Mutations in an antibody Fv modelled against a DUF192 protein

The target is a DUF192 domain-containing protein from Bacillota.

Target sequence: MKIRNISKSNVLVKNGMLADNFFTRFKGLMGKKELKKGEALCIKPCKGIHTFFMRFNIDAVFINKKGKVCKIIKNLRPWKIAPYVKEAEMVIELPKGAVDEFMIEIGDKIVFRNL

Starting Fv, numbered sequentially along each chain: VH: QVQLQQSGADLVRPGASVKLSCTASGFTDTEYYIHWVKQRPEQGLEWIGRIDIEDSDAKYAPKFQDKATLTADTSSNTAYLQLSSLTSEDTAVYYCGRLFEEASWGQGTTLTVSS VL: DIVMTQSQKLMSTSVGDRVSITCKASQILNNYVAWYQQKPGQSPKPLIYLASNRYTGVPDRFTGSGSGTDFTLTINNVQSDDLADYFCLQDASTPFTFGAGTKLELK

Here is the predicted structure of the unmutated complex.
């Protein structure tokens, strides 16, 4: 699954994973050792995340029902609870530093390809 | 072939409103924004904003927030730029276009605001 | 707003020369810079995106370079057809902003 930010000139993710059922949404990235460049986990539906049992830091990007970025959390450490984001419909979990690398901003439109 | 066809030149009085059009054809992708850019004589280019024709999702530069209104007609694949309370400062060439990797620009519309 | 500064407003050159047009950003943009060419009475023509990628149909003599805050458009072997205004654009953050332009003319 490819993830594009059509508000900018980039392809954010070449190999995105989707967590859209109860089991995969609950599991998330628990137990993984890392999230490589070009990888991401998309959790849908989702309005909040935690990093309990995670082994590495991430960048988290919250997407509303219109496909727009509504909240960004950079360098989220393991064993934390992110703020609840009422308007969010999904969260993209990215390698730490990805938000800065791709200059992701509030209001950017994110589209998904090959779902 | 990709085309962005803009409406013809217009001469309007100060204080009036005008609606400029931009019809897109020949694009193979379906998810993109139409951007609007102002160029005053002997001056650089200014980004006004952008709109998604499919859902009328619009964003504006702060400078144009109270001057410009972006709308669209999905059935004709046409984006519109409405300018209100016209002054001599609004005399310019207005371009519509697509930015980033698939960049393509219309031919421009000359607007003259004169007593 | 991000300011894009093209310090040279006018550059004089000769056919066959190598010319470098610079653009400086007021903050780090990574590679989110595009270059445009504009001739009198025409719409802007895309040349470069993401600092260094040529659009289809743009001659190899046009090259883009730079990252962060300092960006350069280089024209090798200038042709008479290359006489135009050249603008940089930052497309990293809204509102997107253009440089004031650099006019390239013959000596």
């Amino acid at each position: 699954m490819k993830i594009r930010n059509i508000s900018k000139s980039n392809v954010l993710v070449k190999n995105g994973m989707l967590a859209d059922n109860f089991f995969t949404r609950f599991k998330g990235l628990m137990g993984k050792k890392e999230l490589k460049k070009g990888e991401a986990l998309c959790i849908k539906p989702c309005k909040g995340i935690h990093t309990f049992f995670m082994r590495f830091n991430i960048d988290a990007v919250f997407i509303n029902k219109k496909g727009k970025v509504c909240k960004i959390i950079k360098n989220l450490r393991p064993w934390k609870i992110a703020p609840y984001v009422k308007e969010a419909e999904m969260v993209i979990e990215l390698p730490k530093g990805a938000v800065d690398e791709f200059m992701i901003e509030i209001g950017d439109k994110i589209v998904f390809r090959n779902l | 072939q990709v085309q962005l066809q803009q409406s013809g030149a217009d001469l309007v009085r100060p204080g009036a409103s005008v609606k400029l059009s931009c019809t897109a054809s020949g694009f193979t992708d379906t998810e993109y924004y139409i951007h609007w850019v102002k160029q005053r004589p002997e001056q650089g280019l200014e980004w006004i904003g952008r709109i998604d024709i499919e859902d009328s999702d619009a964003k504006y530069a702060p400078k144009f927030q109270d001057k410009a209104t972006l709308t669209a007609d999905t059935s004709s694949n046409t984006a519109y730029l409405q300018l209100s309370s016209l002054t001599s400062e609004d005399t310019a060439v207005y371009y519509c276009g697509r930015l980033f990797e698939e960049a393509s620009w219309g031919q421009g519309t000359t607007l003259t605001v004169s007593s | 707003d991000i300011v894009m500064t093209q310090s040279q407003k006018l550059m004089s050159t000769s056919v066959g020369d190598r010319v470098s047009i610079t653009c400086k950003a007021s903050q780090i943009l990574n590679n989110y810079v595009a270059w445009y060419q504009q001739k009198p009475g025409q719409s802007p023509k895309p040349l470069i995106y993401l600092a260094s990628n040529r659009y289809t149909g743009v001659p190899d003599r046009f090259t883009g370079s730079g990252s962060g805050t300092d960006f350069t458009l280089t024209i090798n072997n200038v042709q008479s057809d290359d006489l135009a205004d050249y603008f940089c654009l930052q497309d990293a953050s809204t509102p997107f902003t253009f440089g004031a332009g650099t006019k390239l003319e013959l000596k």

All structures are computed, and every outcome comes from comparing how the predicted interfaces score, not from measurement.

The first candidate combines heavy-chain Tyr32Asn/Arg50Pro with light-chain Leu29Ser/Asn30Ser. Of the original residues, only light-chain Asn30 is closely engaged, hydrogen bonding to the backbone of target Asp100 and Glu101 and resting on Met103. Predicted binding is weaker, so the starting design remains the reference, the best design so far. No reliable pose emerges; losing those hydrogen bonds may matter, but so may a proline in the heavy chain.

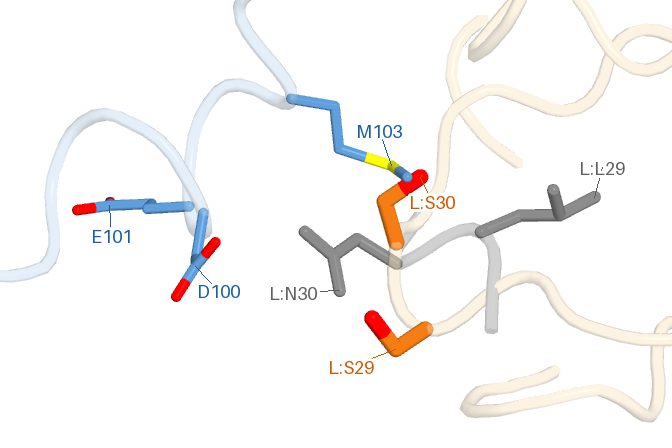
Light-chain Leu29Ser/Asn30Ser is overlaid on the earlier pose, with old side chains gray, new ones orange, and target Asp100, Glu101 and Met103 blue. The close-ups each come from a single predicted structure, whose polar contacts are dashed; a bond that most other predictions lack is treated as absent in the text.

Light-chain Tyr32Arg replaces a ring that lies against target Ser9, Asn10, Phe102 and Met103 and hydrogen bonds to Asn10 and the Phe102 backbone. The mutation is predicted to diminish binding greatly. The Fv cannot be placed with confidence, probably because a flexible, charged side chain substitutes poorly for a flat ring on this partly nonpolar patch.

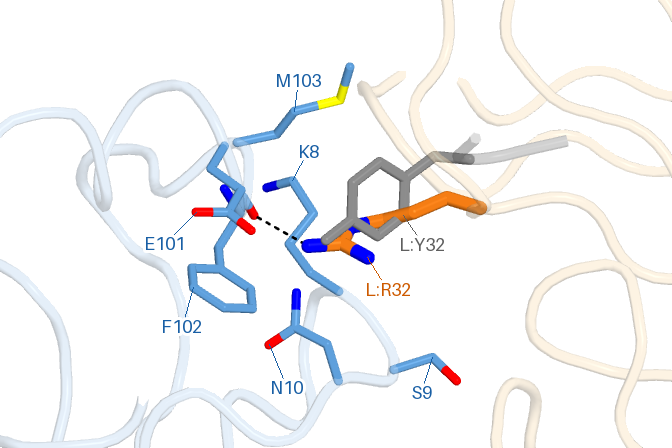
Light-chain Tyr32Arg is shown with target Ser9, Asn10, Phe102 and Met103.

The next candidate joins heavy-chain Phe100Gly to light-chain Leu29Ile/Tyr32Val/Phe96Tyr. Heavy-chain Phe100 covers target Ser7 to Ser9, adjoining the patch under light-chain Tyr32, while the other two residues make only glancing contact. The candidate is inferior by the score. Its pose is uncertain, and removing two packed rings is a plausible cause.

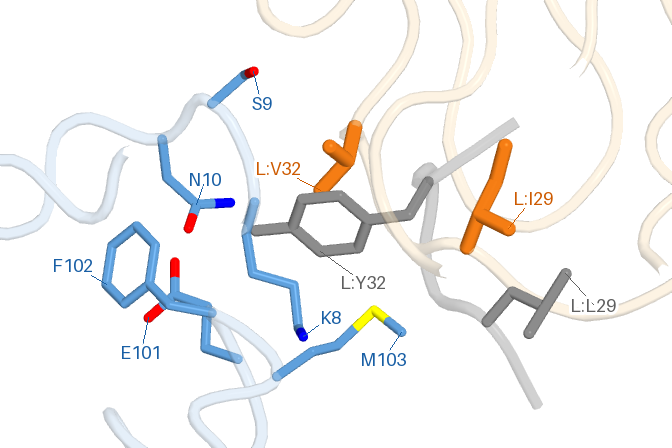
Light-chain Leu29Ile/Tyr32Val appears beside target Ser9, Asn10, Phe102 and Met103.

Heavy-chain Glu31Trp and light-chain Ser93Asp alter, respectively, a contact with target Val111 and a hydrogen bond to target Glu105. Together they are predicted to be harmful. There is no dependable structure to inspect, but the aspartate could repel Glu105, or the tryptophan could be too bulky.

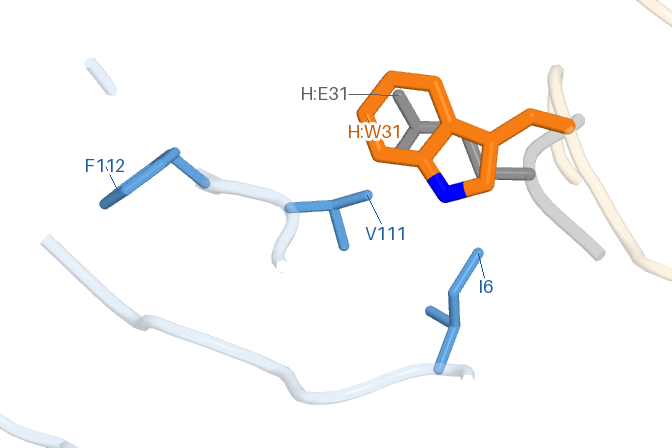
Heavy-chain Glu31Trp is overlaid on the earlier pose near target Ile6, Val111 and Phe112.

Light-chain Tyr49Arg/Asp91Ser changes a framework residue that grazes target Ser9 and a loop residue that grazes target Lys8. Predicted binding is weaker. The complex has no well-defined pose, and such marginal contacts do not explain the loss.

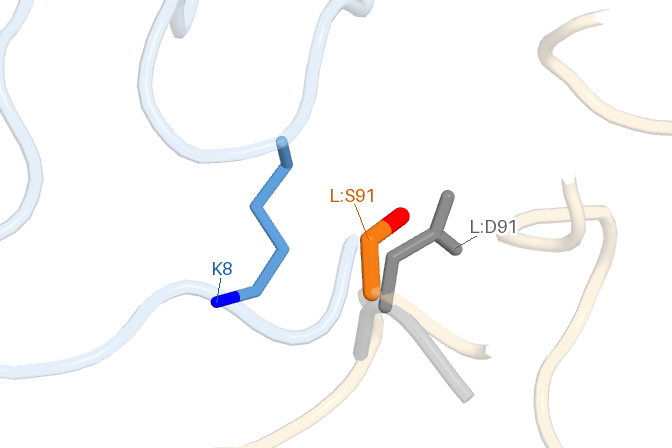
Light-chain Asp91Ser is drawn with target Lys8.

Light-chain Tyr32Phe removes just the hydroxyl from the residue that hydrogen bonds to target Asn10 and the Phe102 backbone. This is predicted to boost binding, and the candidate becomes the reference. Both hydrogen bonds disappear, but the ring still meets target Asn10, Phe102 and Met103, and now Lys8 in place of Ser9. Set beside the arginine result, this suggests that the site rewards aromatic packing more than polar bonding.

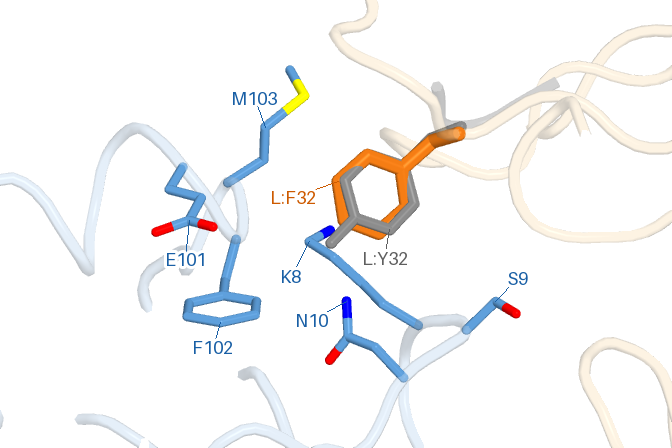
Light-chain Tyr32Phe is shown among target Lys8, Ser9, Asn10, Phe102 and Met103.

On this background, heavy-chain Tyr33Phe/Phe100Leu is combined with light-chain Phe32Val/Ser93Arg. The heavy-chain rings contact target Ile6 to Ser9 and Lys109, light-chain Phe32 holds the patch just described, and light-chain Ser93 bonds to target Glu105. The candidate is far inferior by the score and yields no trustworthy pose. Loss of the light-chain ring is a likely contributor, though it is not isolated here.

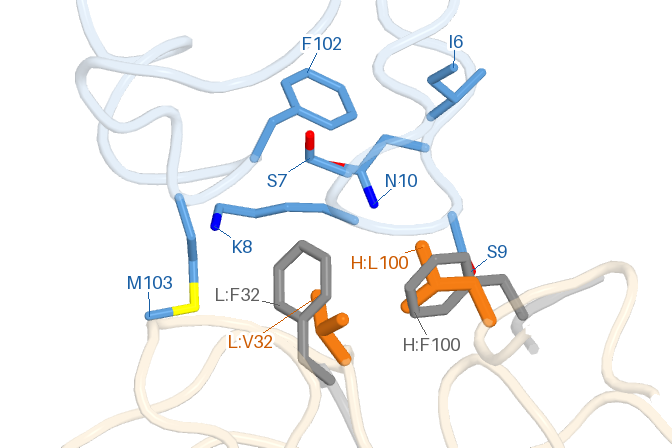
Heavy-chain Phe100Leu and light-chain Phe32Val appear with target Ile6 to Asn10, Phe102 and Met103.

Light-chain Asp91Tyr puts a large ring where the aspartate only brushes target Lys8 and Ser9. Predicted binding is much weaker. With no reliable pose, the cause is unclear; in the present surroundings the ring may fit badly, or the negative charge near Lys8 may be missed.

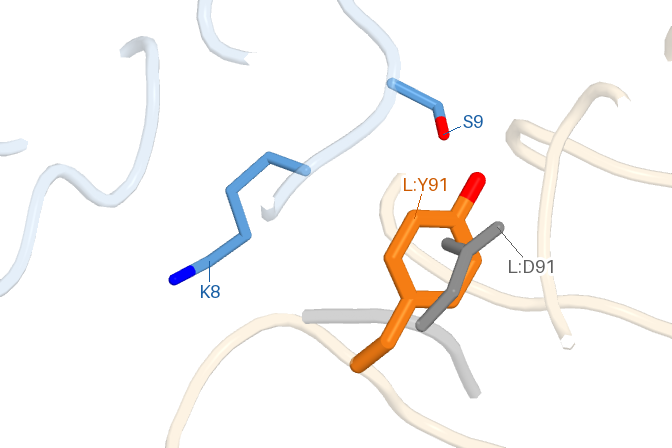
Light-chain Asp91Tyr is drawn beside target Lys8 and Ser9.

Heavy-chain Glu101Thr is next paired with light-chain Asn30Tyr. In the reference, the glutamate forms a salt bridge with target Arg4 and bonds to the Asn10 backbone, while the asparagine bonds to the backbone of target Asp100 and Glu101. The pair is predicted to be very harmful. The pose becomes uncertain, plausibly because two sets of polar contacts are disturbed at once.

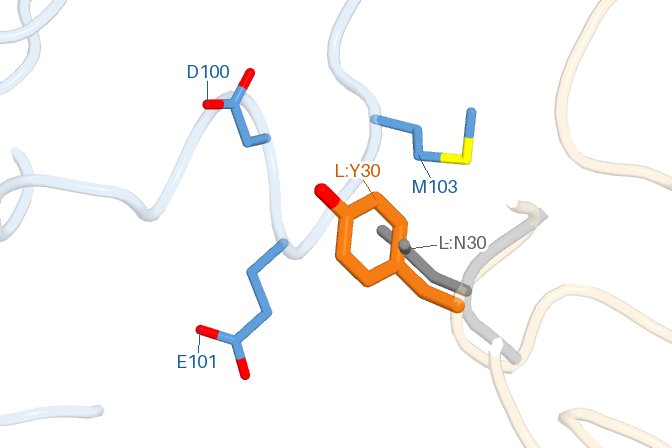
Light-chain Asn30Tyr is shown with target Asp100, Glu101 and Met103.

Heavy-chain Glu31Asp shortens a residue that touches target Val111 and pairs with Arg113, while the accompanying light-chain Tyr55Asn alters one with no stable target contact. Predicted binding is essentially unchanged, and the reference stands. The aspartate keeps the Val111 contact but loses the salt bridge, which therefore seems to contribute little here.

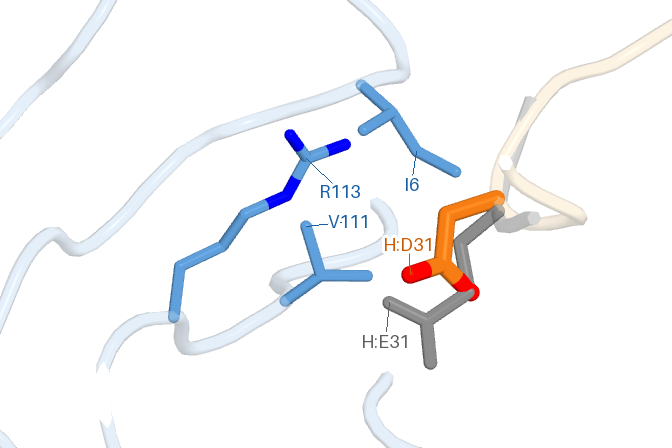
Heavy-chain Glu31Asp appears near target Ile6, Val111 and Arg113.

Heavy-chain Asp52Lys reverses a charge paired with target Lys109, and comes with light-chain Phe96Leu, at a ring that skims target Ser7. These mutations are predicted to diminish binding sharply. No convincing pose remains. Repulsion between the lysines is the simplest inference, although the leucine may share responsibility.

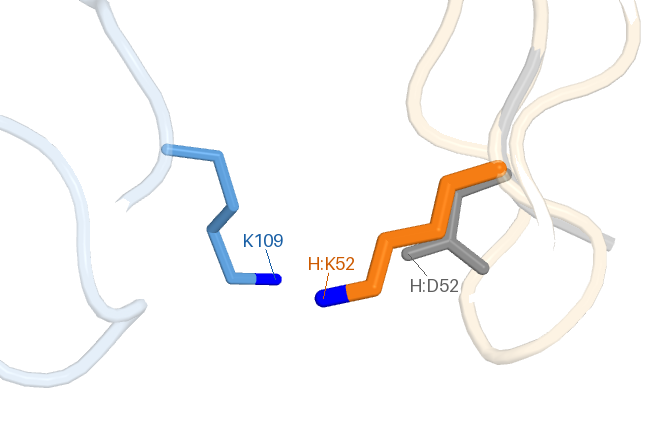
Heavy-chain Asp52Lys is overlaid on the earlier pose beside target Lys109.

Another candidate carries heavy-chain Tyr33His and light-chain Ser93Arg. The tyrosine rests on target Ile6 and Lys109, and the serine hydrogen bonds to target Glu105. The candidate is superior by the score, and both mutations enter the reference. The histidine contacts target Ile6 and Ser7, while the arginine lies along target Met103 and Glu105 and forms a salt bridge with the latter, despite the like charge of Lys8 nearby. Elsewhere, heavy-chain Asp55 gains a salt bridge to target Lys68, and light-chain Phe32 loses its packing against target Lys8. The added charge pairs may explain the gain, but neither mutation can be credited alone.

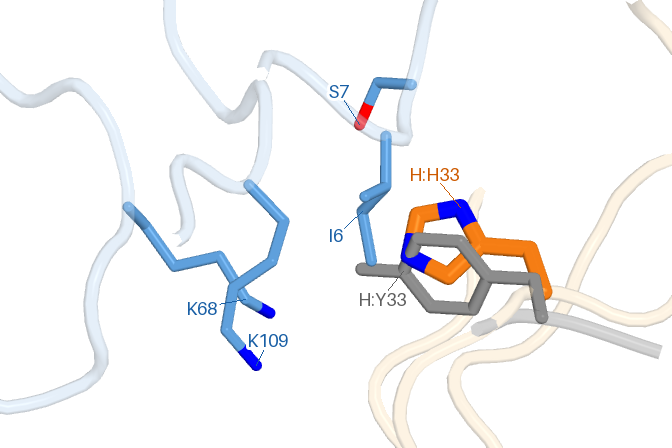
Heavy-chain Tyr33His is shown with target Ile6, Ser7, Lys68 and Lys109.

Heavy-chain His33Leu is then tried with light-chain Leu29Val/Asp91Tyr/Phe96Tyr. The histidine sits on target Ile6 and Ser7; the light-chain leucine just reaches target Met103, and the other two lie loosely near target Ser7 to Ser9. Predicted binding is stronger, and all four mutations are carried forward. Heavy-chain Leu33 meets target Ser7 and Lys109, light-chain Tyr91 packs against target Lys8, and light-chain Tyr96 hydrogen bonds to the target Ser7 backbone. In the heavy chain, Arg50 gains a bond to the target Gly107 backbone and Asp52 a salt bridge to target Lys68, while Phe100 loses its packing on target Ser7 to Ser9. Since Asp91Tyr alone is very harmful in the earlier prediction, its effect appears to depend on the surrounding residues.

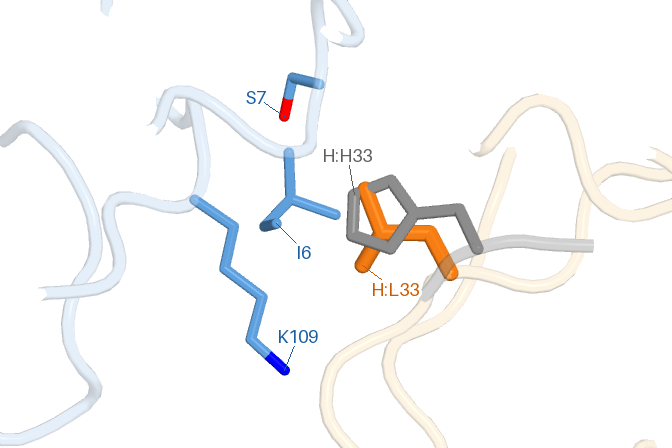
Heavy-chain His33Leu is drawn with target Ile6, Ser7 and Lys109.

Light-chain Val29Ile slightly enlarges a side chain at the fringe of target Met103. It is predicted to be harmless but brings no gain, so the reference keeps valine. Isoleucine makes the same faint contact, which probably explains why the two behave alike.

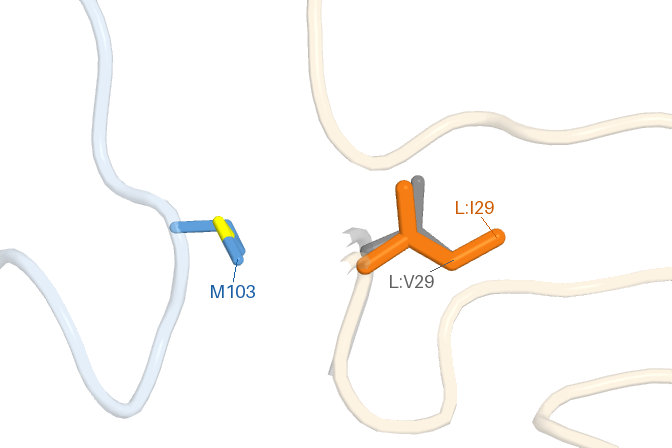
Light-chain Val29Ile appears beside target Met103.

Heavy-chain Ile53Pro, at a position without persistent target contact, is combined with light-chain Leu50Phe, where the leucine lightly touches target Lys8 to Asn10. The pair is predicted to be helpful and joins the reference. Neither new residue steadily contacts the target. However, heavy-chain Glu102 takes over the salt bridge to target Arg4 from heavy-chain Glu101 and bonds to target Ser9, and light-chain Tyr96 gains packing against target Lys8. The benefit thus seems indirect, perhaps arising from a shift in neighbouring loops.

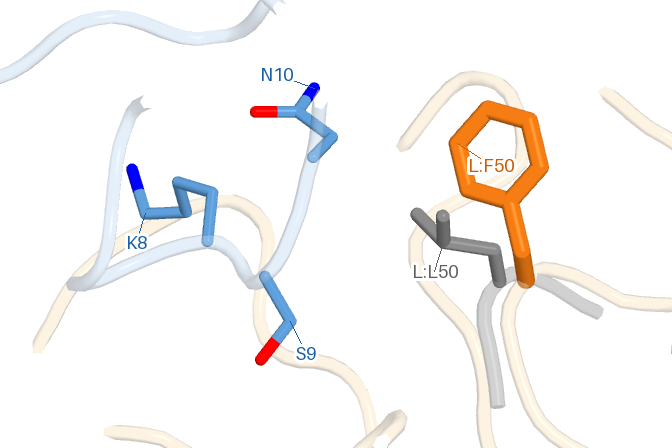
Light-chain Leu50Phe is shown with target Lys8, Ser9 and Asn10.

Heavy-chain Glu31Asp now returns alongside light-chain Phe50Leu. The glutamate contacts target Lys109 and Val111 and pairs with Arg113, whereas the phenylalanine has no regular partner on the target. Predicted binding is weaker, and the reference is retained. The aspartate keeps the Arg113 bridge and touches target Ile6 and Val111, and the leucine again grazes target Lys8 to Asn10. The contacts just gained by heavy-chain Glu102 and light-chain Tyr96 vanish, and heavy-chain Glu101 regains target Arg4 and adds a backbone hydrogen bond to Ser9. Because the proline remains and Glu31Asp appears tolerated earlier, light-chain Phe50 probably supports the favored arrangement, though it is never changed alone.

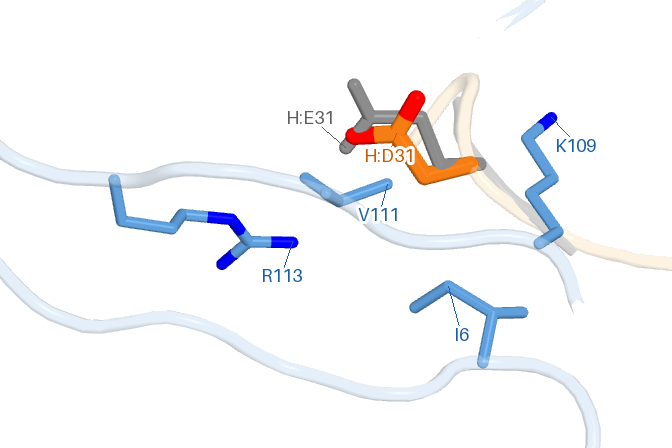
Heavy-chain Glu31Asp is drawn among target Ile6, Lys109, Val111 and Arg113.

The best design overall carries heavy-chain Tyr33Leu/Ile53Pro and light-chain Leu29Val/Tyr32Phe/Leu50Phe/Asp91Tyr/Ser93Arg/Phe96Tyr. Its interface is confidently modelled, and its predicted binding is far stronger than that of the starting Fv.

Final sequence: VH: QVQLQQSGADLVRPGASVKLSCTASGFTDTEYLIHWVKQRPEQGLEWIGRIDPEDSDAKYAPKFQDKATLTADTSSNTAYLQLSSLTSEDTAVYYCGRLFEEASWGQGTTLTVSS VL: DIVMTQSQKLMSTSVGDRVSITCKASQIVNNFVAWYQQKPGQSPKPLIYFASNRYTGVPDRFTGSGSGTDFTLTINNVQSDDLADYFCLQYARTPYTFGAGTKLELK

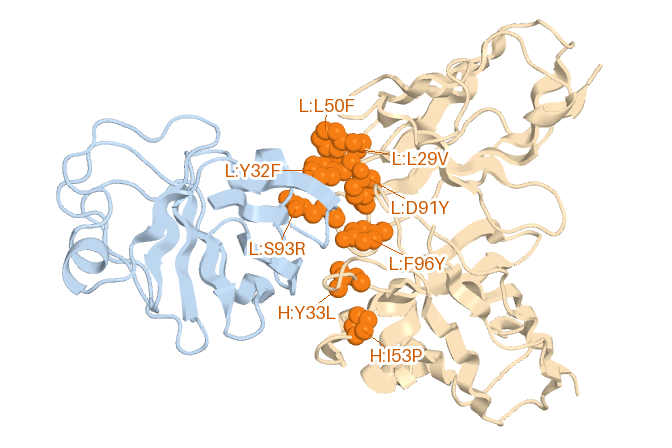
The final complex shows the target in pale blue and the Fv in pale orange, with side chains that differ from the start as orange spheres.

Against this target, the predictions favor an aromatic ring at light-chain position 32, preferably phenylalanine, over target Asn10, Phe102 and Met103, with light-chain Asn30 bonding to the adjacent target backbone. They also favor complementary charges: heavy-chain Asp52, Glu54, Asp55 and Asp57 facing target Lys68 and Lys109, a heavy-chain glutamate at 101 or 102 reaching target Arg4, and light-chain Arg93 beside target Glu105, although its final contacts are packing and a bond to the target Met103 backbone rather than a salt bridge.

Around target Ile6 to Ser9, the favored combination is heavy-chain Leu33 with light-chain Tyr91 and Tyr96, apparently assisted by light-chain Phe50; these are supported only in company with other mutations. The predictions argue against removing the ring at light-chain 32 or introducing light-chain Tyr91 by itself and, less directly, against replacing light-chain Asn30 or placing like charges opposite target Lys109 and Glu105.